The target was a nuclear transport factor 2 family protein from Flavobacteriaceae.

Target sequence: MLSTVLLLAVLACKESNEIDFDKEKQAILKLHKAQRDYHFDKDSIAFANQLSNQFISVNKGEIKKPERSHTISRYHNYFSSVEFLKWDDISDPVIRFSNDGSMAYTIVDKIVEVSNKAIEGSLSKDKTHFAWTAIYKKYGNEWKIDCVTSTNKPVKD

Starting nanobody, numbered sequentially along the chain: QVQLVESGGGLVQAGDSLRLSCAASGRTDIIAFMAWFRQAPGKEREFVAAIFWGGDSTYYADSVRGRFTISKDNAKNTVNLRMNSLKSEDTAIYYCAALVSSKLSLARRPEAYNYWGQGTQVTVSS

Backbone model:
């Protein structure tokens, strides 16, 4: 009876809580694709809304836990300083899930090209190859980005 | 939902300064940009200046850059427009407007703005 109840509870939890990983993959992919729109539309609040309250940024040997207001201000300033020519996946992102579906990670291979208007009015273009890991955590029914570890290199062709 | 009330318009001489104010009330937590637009008789409503509510970033039409300054007080939910070196071509009805989207591409577009004040007349005589 106790062993049967434990087995039934495990099976019932699995059956009643069975995760549709194809549906969850499409949810992550939707968030991933929306990030491009937020860059081209320069939508700093929409971008910040994908981040959890525990968001950690790791880049160039630094670990940061920015407040939401700081993230919004920083991305607004960045968006106002450039025009995006490219913000494109080089390949489809890798998407992997924890066995219990509570966490996911993406591996992203991205090419970013921006132009800046110099003080003298001449255009400056920069193309950067980014590769990052984004860690997502599910909060209730919503996926949020909990951590991004990002690397990059300039593209000089 | 969001109400906007302008004040500070009037009749001034060319070269004078004037300060407009706009008080926002209601659901002010949803505001991403506050802006000033103006409309002269027989002309379309045109962008003057905008300020991002989540920071200090400001944006100006070329015709006013260096002469006008937009500023805000988040605690009082007010935005101000200090207008210096006024010219006769600055004569217009000035409107305060609020945009709930943080899309910077929309900040200069009057058709994107969600809430509008009643307008205040500024007349610059030579």
């Amino acid at each position: 009876m106790l062993s049967t109840v434990l087995l039934l509870a495990v099976l019932a939890c699995k059956e009643s809580n069975e995760i549709d990983f194809d549906k969850e993959k499409q949810a992550i992919l939707k968030l991933h694709k929306a990030q491009r729109d937020y860059h081209f539309d320069k939508d700093s609040i929409a971008f910040a809304n994908q981040l959890s309250n525990q968001f950690i940024s790791v880049n160039k040997g630094e670990i940061k836990k920015p407040e939401r207001s700081h993230t919004i201000s920083r991305y607004h300033n960045y968006f106002s300083s450039v025009e995006f020519l490219k913000w494109d996946d080089i390949s489809d992102p890798v998407i992997r899930f924890s066995n219990d579906g509570s966490m996911a990670y993406t591996i992203v291979d991205k090419i970013v090209e921006v132009s800046n208007k110099a003080i003298e009015g001449s255009l400056s273009k920069d193309k950067t190859h980014f590769a990052w890991t984004a860690i997502y955590k599910k909060y209730g029914n919503e996926w949020k980005i909990d951590c991004v570890t990002s690397t990059n290199k300039p593209v000089k062709d | 939902q969001v109400q906007l009330v302008e004040s500070g318009g009037g009749l001034v001489q060319a070269g004078d300064s004037l300060r407009l104010s706009c008080a926002a009330s209601g659901r002010t937590d949803i505001i991403a940009f506050m802006a000033w637009f103006r409309q002269a008789p027989g002309k379309e409503r045109e962008f003057v200046a905008a300020i991002f509510w989540g920071g200090d970033s400001t944006y100006y039409a070329d015709s006013v850059r260096g002469r006008f300054t937009i500023s805000k007080d988040n605690a009082k939910n007010t935005v101000n427009l200090r207008m210096n070196s006024l010219k006769s071509e600055d004569t217009a009805i000035y409107y305060c407007a609020a945009l709930v989207s943080s899309k910077l591409s929309l900040a200069r577009r009057p058709e994107a703005y969600n809430y509008w004040g009643q307008g205040t007349q500024v007349t610059v005589s030579s």

Every structure and binding outcome here came from computation, and none was measured.

## Trial 1: L104F

The first replacement, L104F, put an aromatic ring in the binder's CDR3 loop. Leu104 had rested against the target's Lys42 and Ser80, and its backbone had formed hydrogen bonds with the backbones of Asp41 and Lys42.

The predicted effect on binding was unfavorable, so the starting design remained the current lead. Phe104 reached the target's His76 but lost the backbone bond to Asp41. Despite some new contacts in CDR2, the binder's Ser102 also lost its bonds to the backbone of target Ser44 and Ile45. The bulkier ring may have nudged the loop out of place.

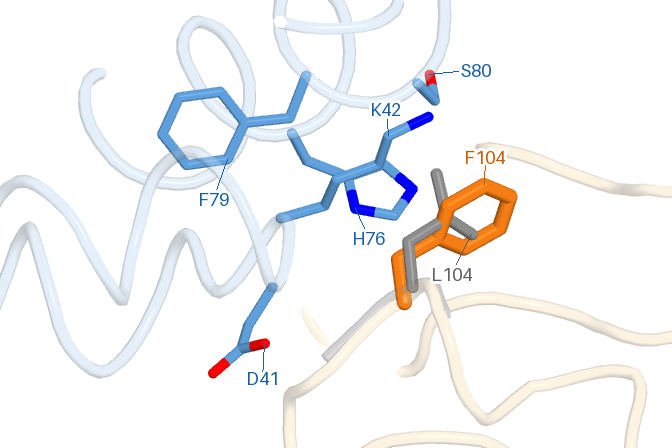
L104F, with the old side chain in gray, the new one in orange, and target residues Asp41, Lys42, His76, Phe79 and Ser80 in blue. The close-ups each come from a single predicted structure, whose polar contacts are dashed; the discussion ignores those that don't recur across predictions.

## Trial 2: S102R

S102R exchanged a small CDR3 side chain for a long, positively charged one. Ser102 had hydrogen-bonded to the target's Asp43 and to the backbone of Ser44 and Ile45, while also touching Ile45.

In silico, affinity fell far below that of the current lead, and the variant could not be placed reliably on the target. A nearby aspartate might seem inviting for arginine, but serine bonds to a backbone at very close range, and there was probably no room for more.

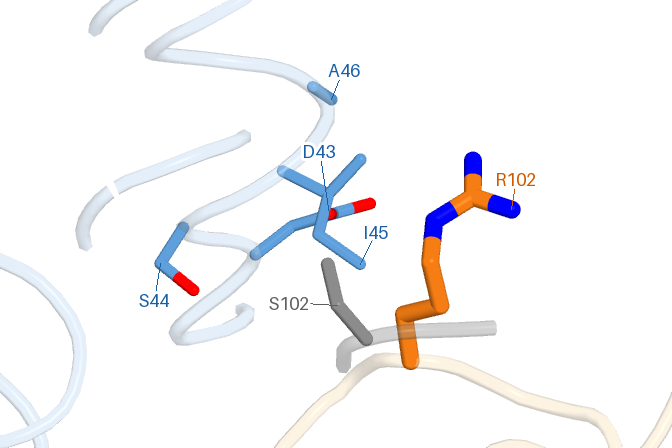
S102R beside target residues Asp43, Ser44, Ile45 and Ala46.

## Trial 3: F52Y

In CDR2, the binder's Phe52 lay against Ile72 and His76 on a target helix. F52Y added a hydroxyl to the tip of that ring.

The result was a steep decline in predicted binding, with no trustworthy model of the complex. Phenylalanine to tyrosine is often a mild change, but a hydroxyl needs both space and a hydrogen-bonding partner. This site may have offered neither.

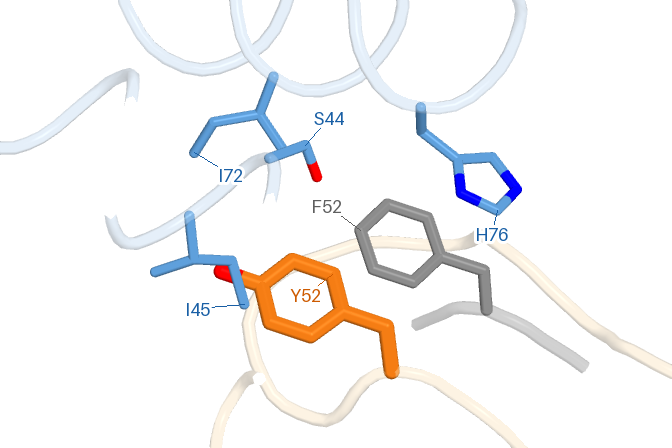
F52Y with target residues Ser44, Ile45, Ile72 and His76.

## Trial 4: F52H

F52H swapped the same phenyl ring, the binder's contact with target Ile72 and His76, for a smaller and more polar imidazole.

This variant was predicted to bind far more loosely than the current lead, and its position on the target was uncertain. A flat ring alone was evidently not enough. The site seemed to call for the size and nonpolar surface of phenylalanine too.

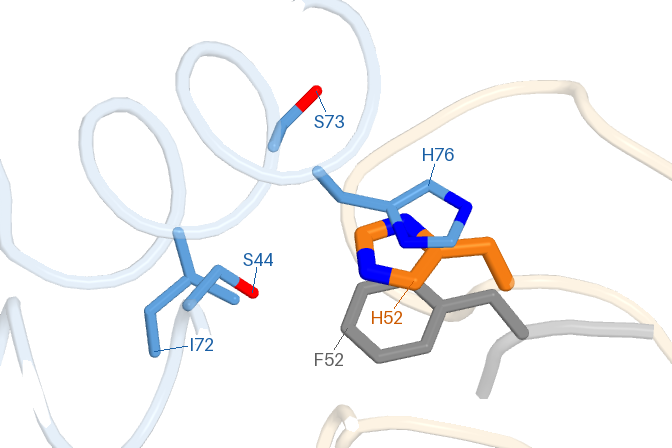
F52H near target residues Ser44, Ile72, Ser73 and His76.

## Trial 5: S102Q

S102Q offered a neutral amide in place of the binder serine that bonded to target Asp43 and the backbone of Ser44 and Ile45.

Introducing it gave much looser predicted binding and no dependable bound arrangement. Glutamine can donate and accept hydrogen bonds, but it holds its polar group farther out than serine does. Since charged arginine and neutral glutamine fared alike, length was the likelier problem.

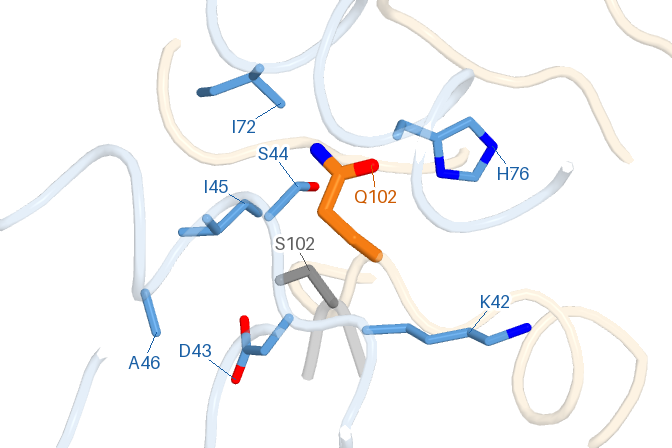
S102Q among target residues Lys42 through Ala46, Ile72 and His76.

## Trial 6: S105R

The binder's Ser105, in CDR3, only grazed the target's Asp41. S105R gave this position a longer reach and a positive charge.

For this target the replacement was predicted to be favorable, and the variant became the current lead. Arg105 formed a salt bridge with the target's Glu83 and a hydrogen bond to the backbone of Phe40, although it also came near the like charge of Lys42. The position apparently had room for more than serine, but this comparison could not show whether the new bonds caused the gain.

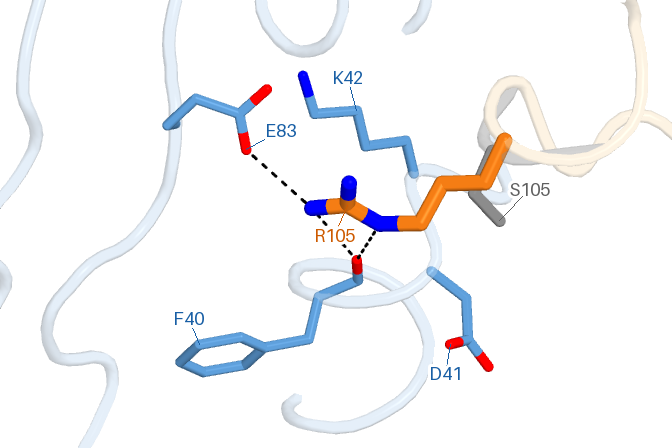
S105R with target residues Phe40, Asp41, Lys42 and Glu83.

## Trial 7: Y59L

Y59L put a branched aliphatic side chain into CDR2. The binder's Tyr59 had hydrogen-bonded to the target's His76 and leaned against both His76 and Ser80.

Its computed effect on binding was strongly unfavorable, and the current lead stood. Leu59 made no lasting contact with the target. The binder's Ser57 switched its hydrogen bond from Asn77 to His76, and Ser102 lost its bonds to the target backbone. Tyrosine's reach and hydroxyl probably helped seat the whole binder, and leucine supplied neither.

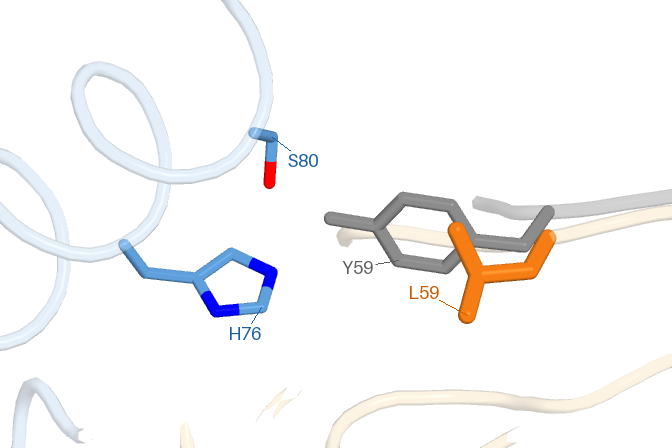
Y59L opposite target residues His76 and Ser80.

## Trial 8: S57T

The binder's Ser57, also in CDR2, formed a hydrogen bond with the target's Asn77. S57T kept the hydroxyl and added a methyl group.

Modelled affinity declined relative to the current lead, and the replacement was dropped. Yet Thr57 kept the Asn77 bond and added contact with His76, while the binder's Leu104 and Arg105 gained contacts with target Asp41. The contacts did not explain the decline, a reminder that more of them need not mean a better design.

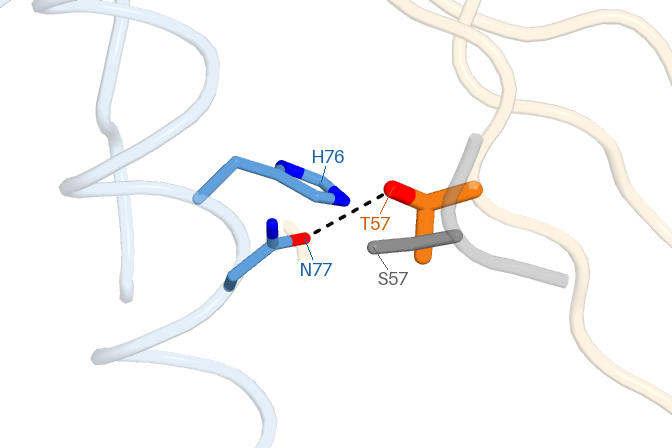
S57T next to target residues His76 and Asn77.

## Trial 9: S101T

S101T made the same chemical change in CDR3, where the binder's Ser101 had no consistent contact with the target.

Predicted binding improved, and this variant, carrying S105R/S101T, became the current lead. Thr101 merely brushed the target's Asp43, and the binder's Arg105 came to rest against Asp41. Such light contacts offered little explanation. Threonine's branched side chain restricts backbone motion, so it may have steadied the loop beside Ser102.

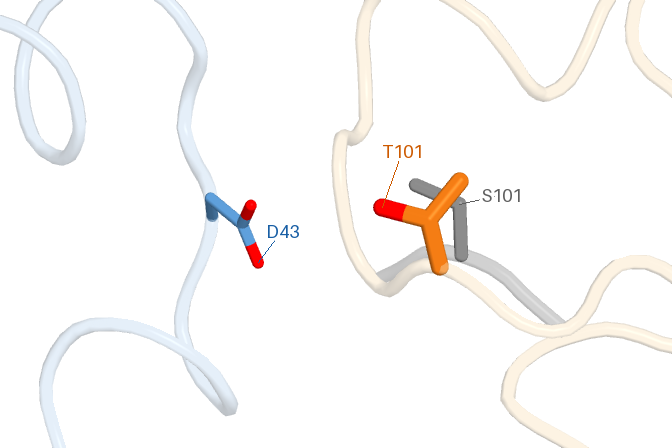
S101T near the target's Asp43.

## Trial 10: G54F

Gly54, in the binder's CDR2, made only glancing contact with the target's Ser73. G54F placed a large nonpolar ring where there had been no side chain.

The variant was predicted to bind more tightly and took over as the current lead, now S105R/S101T/G54F. Phe54 settled against the target's Ile45, Ser69, Ile72 and Ser73, while the binder's Arg105 lost its contact with Asp41. The ring probably helped by covering a partly hydrophobic patch that glycine had left open.

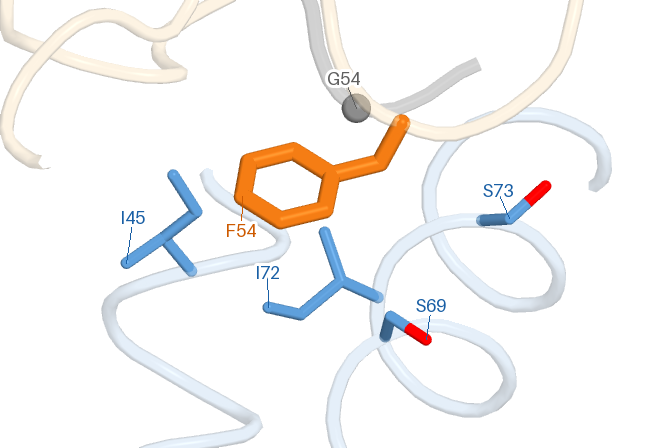
G54F with target residues Ile45, Ser69, Ile72 and Ser73.

## Trial 11: F52D

F52D put a short, negatively charged side chain in place of the binder ring that met target Ile72 and His76.

With aspartate there, predicted binding was far looser than for the current lead, and no convincing complex emerged. The replacement removed a broad nonpolar surface and would have set a carboxylate beside isoleucine, where shedding its water would probably be costly.

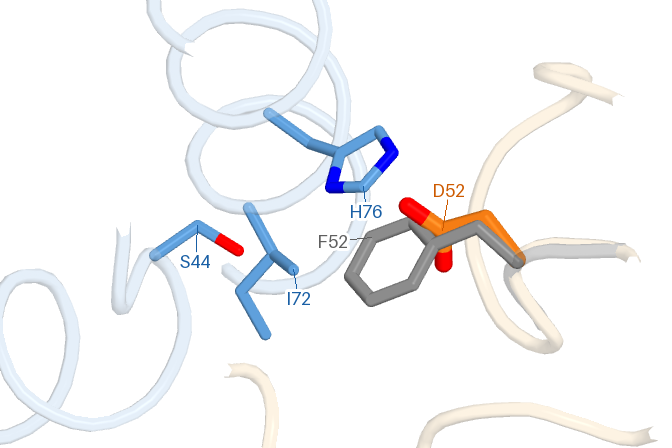
F52D, with the variant laid onto the earlier design's pose, beside target residues Ser44, Ile72 and His76.

## Trial 12: R105N

R105N shortened and neutralized binder position 105. In the current lead, Arg105 formed a salt bridge with target Glu83, bonded to the backbone of Phe40 and lay against the similarly charged Lys42.

The replacement had essentially no effect on predicted binding, and arginine stayed. Asn105 only skimmed Phe40 and Lys42, and the binder's Phe54 lost contact with target Ser73. The salt bridge thus appeared dispensable, perhaps because repulsion from Lys42 had offset its benefit.

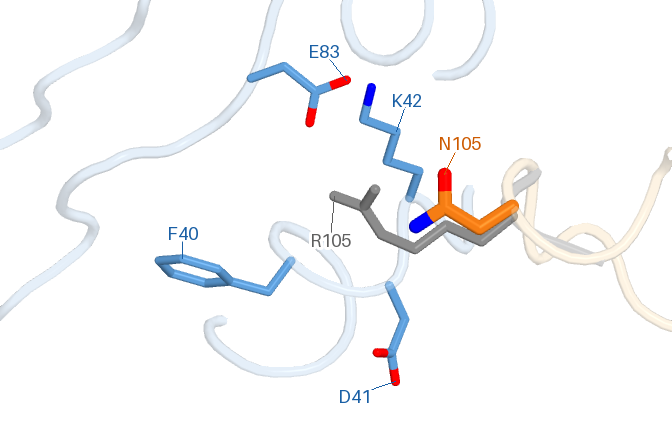
R105N with target residues Phe40, Asp41, Lys42 and Glu83.

## Trial 13: L104A

L104A trimmed the binder's Leu104 to a methyl group. In the current lead, this leucine nestled against target Lys42, His76 and Ser80 and shared a backbone hydrogen bond with Lys42.

The predicted effect on binding was strongly unfavorable. Ala104 kept the backbone bond but lost all of that packing, and the binder's Phe54 drew away from target Ser73. Together with L104F, this suggested a space suited to leucine, which alanine underfilled and phenylalanine fitted awkwardly.

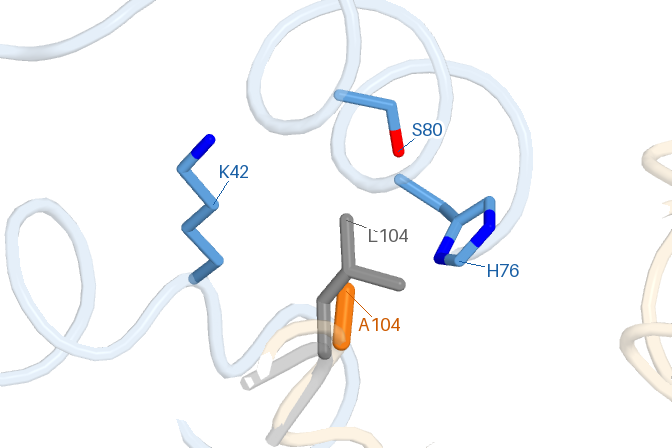
L104A facing target residues Lys42, His76 and Ser80.

## Trial 14: F54Y

F54Y added a hydroxyl to the binder ring that covered the target's Ile45, Ser69, Ile72 and Ser73.

Computed affinity was on par with the current lead, which kept Phe54. Tyr54 held on to Ile45, Ser69 and Ile72, losing only Ser73. The shared ring probably did the useful work. Unlike at position 52, the hydroxyl was tolerated, perhaps because it could point toward solvent.

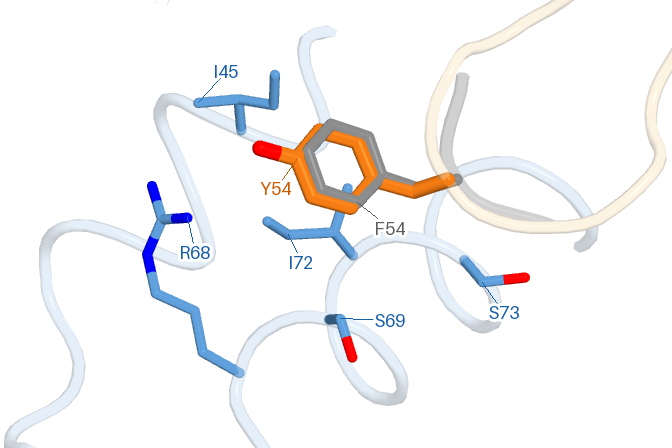
F54Y with target residues Ile45, Arg68, Ser69, Ile72 and Ser73.

## Trial 15: R105F

R105F substituted a nonpolar ring for the binder arginine that engaged target Phe40, Lys42 and Glu83.

Predicted binding was about unchanged, and Arg105 was retained. Phe105 gave up those interactions and made only faint contact with the target's Asp41. With such different side chains performing alike, the position seemed permissive, and the earlier gain over serine could not be pinned on arginine's particular bonds.

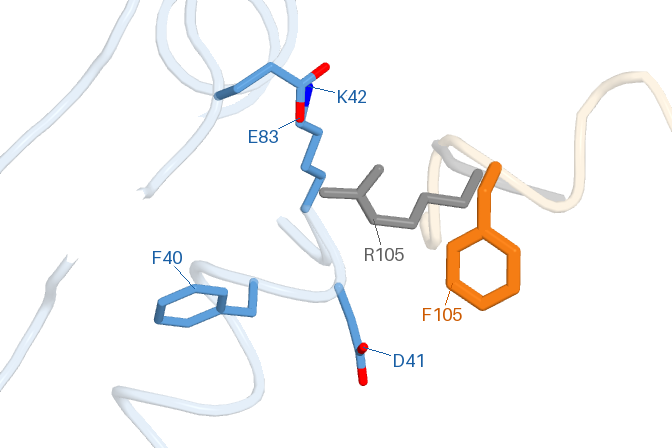
R105F beside target residues Phe40, Asp41, Lys42 and Glu83.

## Trial 16: F52L

F52L kept binder position 52 hydrophobic but removed the ring that sat against target Ile72 and His76.

The variant was expected to bind far more loosely than the current lead. Leu52 still touched His76 but no longer reached Ile72, and the binder's Phe54 lost its hold on Ile45, Ser69 and Ile72. Hydrophobicity alone seemed insufficient, and Phe52 may also have helped position the neighboring ring.

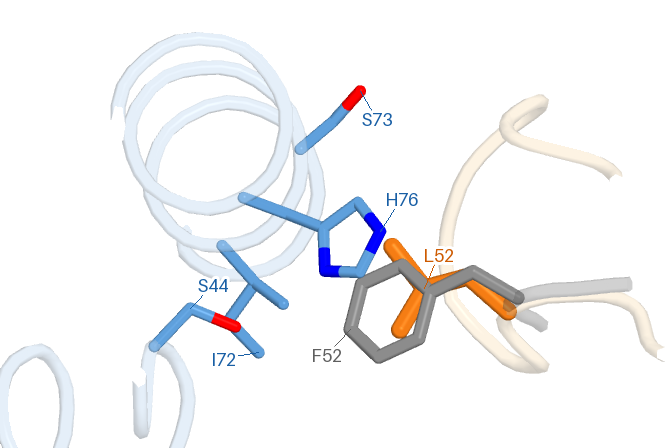
F52L with target residues Ser44, Ile72, Ser73 and His76.

## Trial 17: S57G

S57G removed the binder side chain that hydrogen-bonded to the target's Asn77.

Introducing glycine loosened predicted binding, so the current lead stayed. Gly57 lost that bond and scarcely met His76. The binder's Phe54 slipped off target Ser69 and Ser73, though Arg105 regained contact with Asp41. Added loop flexibility may have contributed. Because threonine had kept the bond and still fared worse, serine's advantage probably involved its fit as well as its hydroxyl.

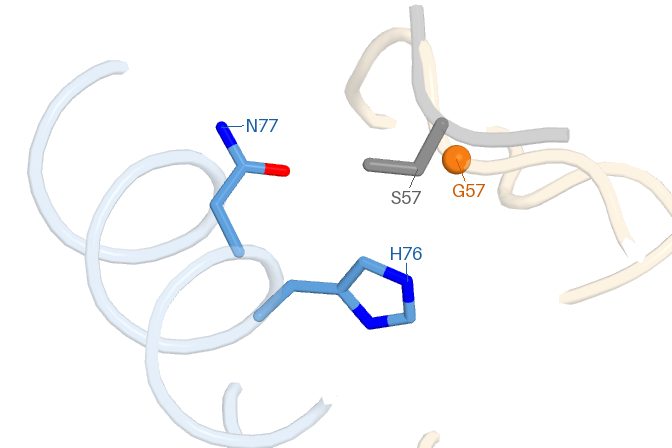
S57G near target residues His76 and Asn77.

## What the target wants

The best design carried G54F/S101T/S105R. It was predicted to bind far better than the starting nanobody, with a confidently modelled interface.

Final sequence: QVQLVESGGGLVQAGDSLRLSCAASGRTDIIAFMAWFRQAPGKEREFVAAIFWFGDSTYYADSVRGRFTISKDNAKNTVNLRMNSLKSEDTAIYYCAALVTSKLRLARRPEAYNYWGQGTQVTVSS

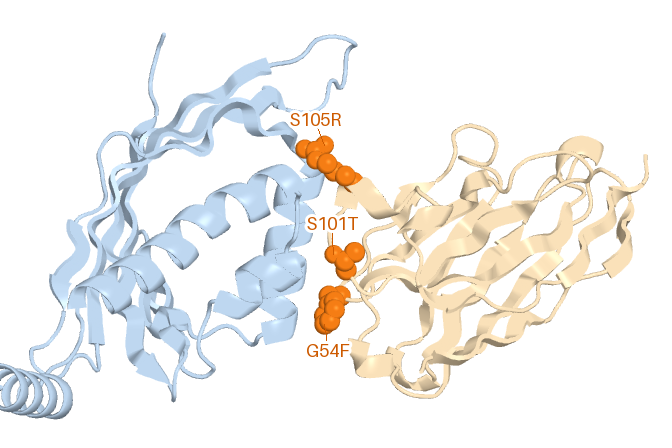
The whole final complex, with the target in pale blue, the binder in pale orange and the side chains that differ from the start as orange spheres.

The predictions favored a binder that held two neighboring parts of the target. On the helix from Ser69 to Ser80, His76 was the hub, met by the binder's Phe33, Phe52, Tyr59 and Leu104. Position 52 needed phenylalanine, position 59 much preferred tyrosine to leucine, and position 57 did best with serine facing target Asn77. An aromatic ring at binder position 54, either phenylalanine or tyrosine, usefully covered target Ile45 and Ile72.

Along the target's stretch from Phe40 to Ile45, the predictions favored a closely fitted CDR3, with a small serine at 102 to bond to the backbone and a midsized leucine at 104. Threonine was preferred to serine at 101. Arginine improved on serine at 105, though asparagine and phenylalanine later matched it. The binder's Lys103 lay against target Asp41 and Asp43 but, like Phe33, was never varied.

The changes to avoid were long side chains at 102, a smaller or bulkier residue at 57 or 104, loss of the tyrosine at 59, and even conservative replacements at 52. The predicted gains all came from enlarging small residues that had made little or no contact, while leaving the established contacts' side chains alone.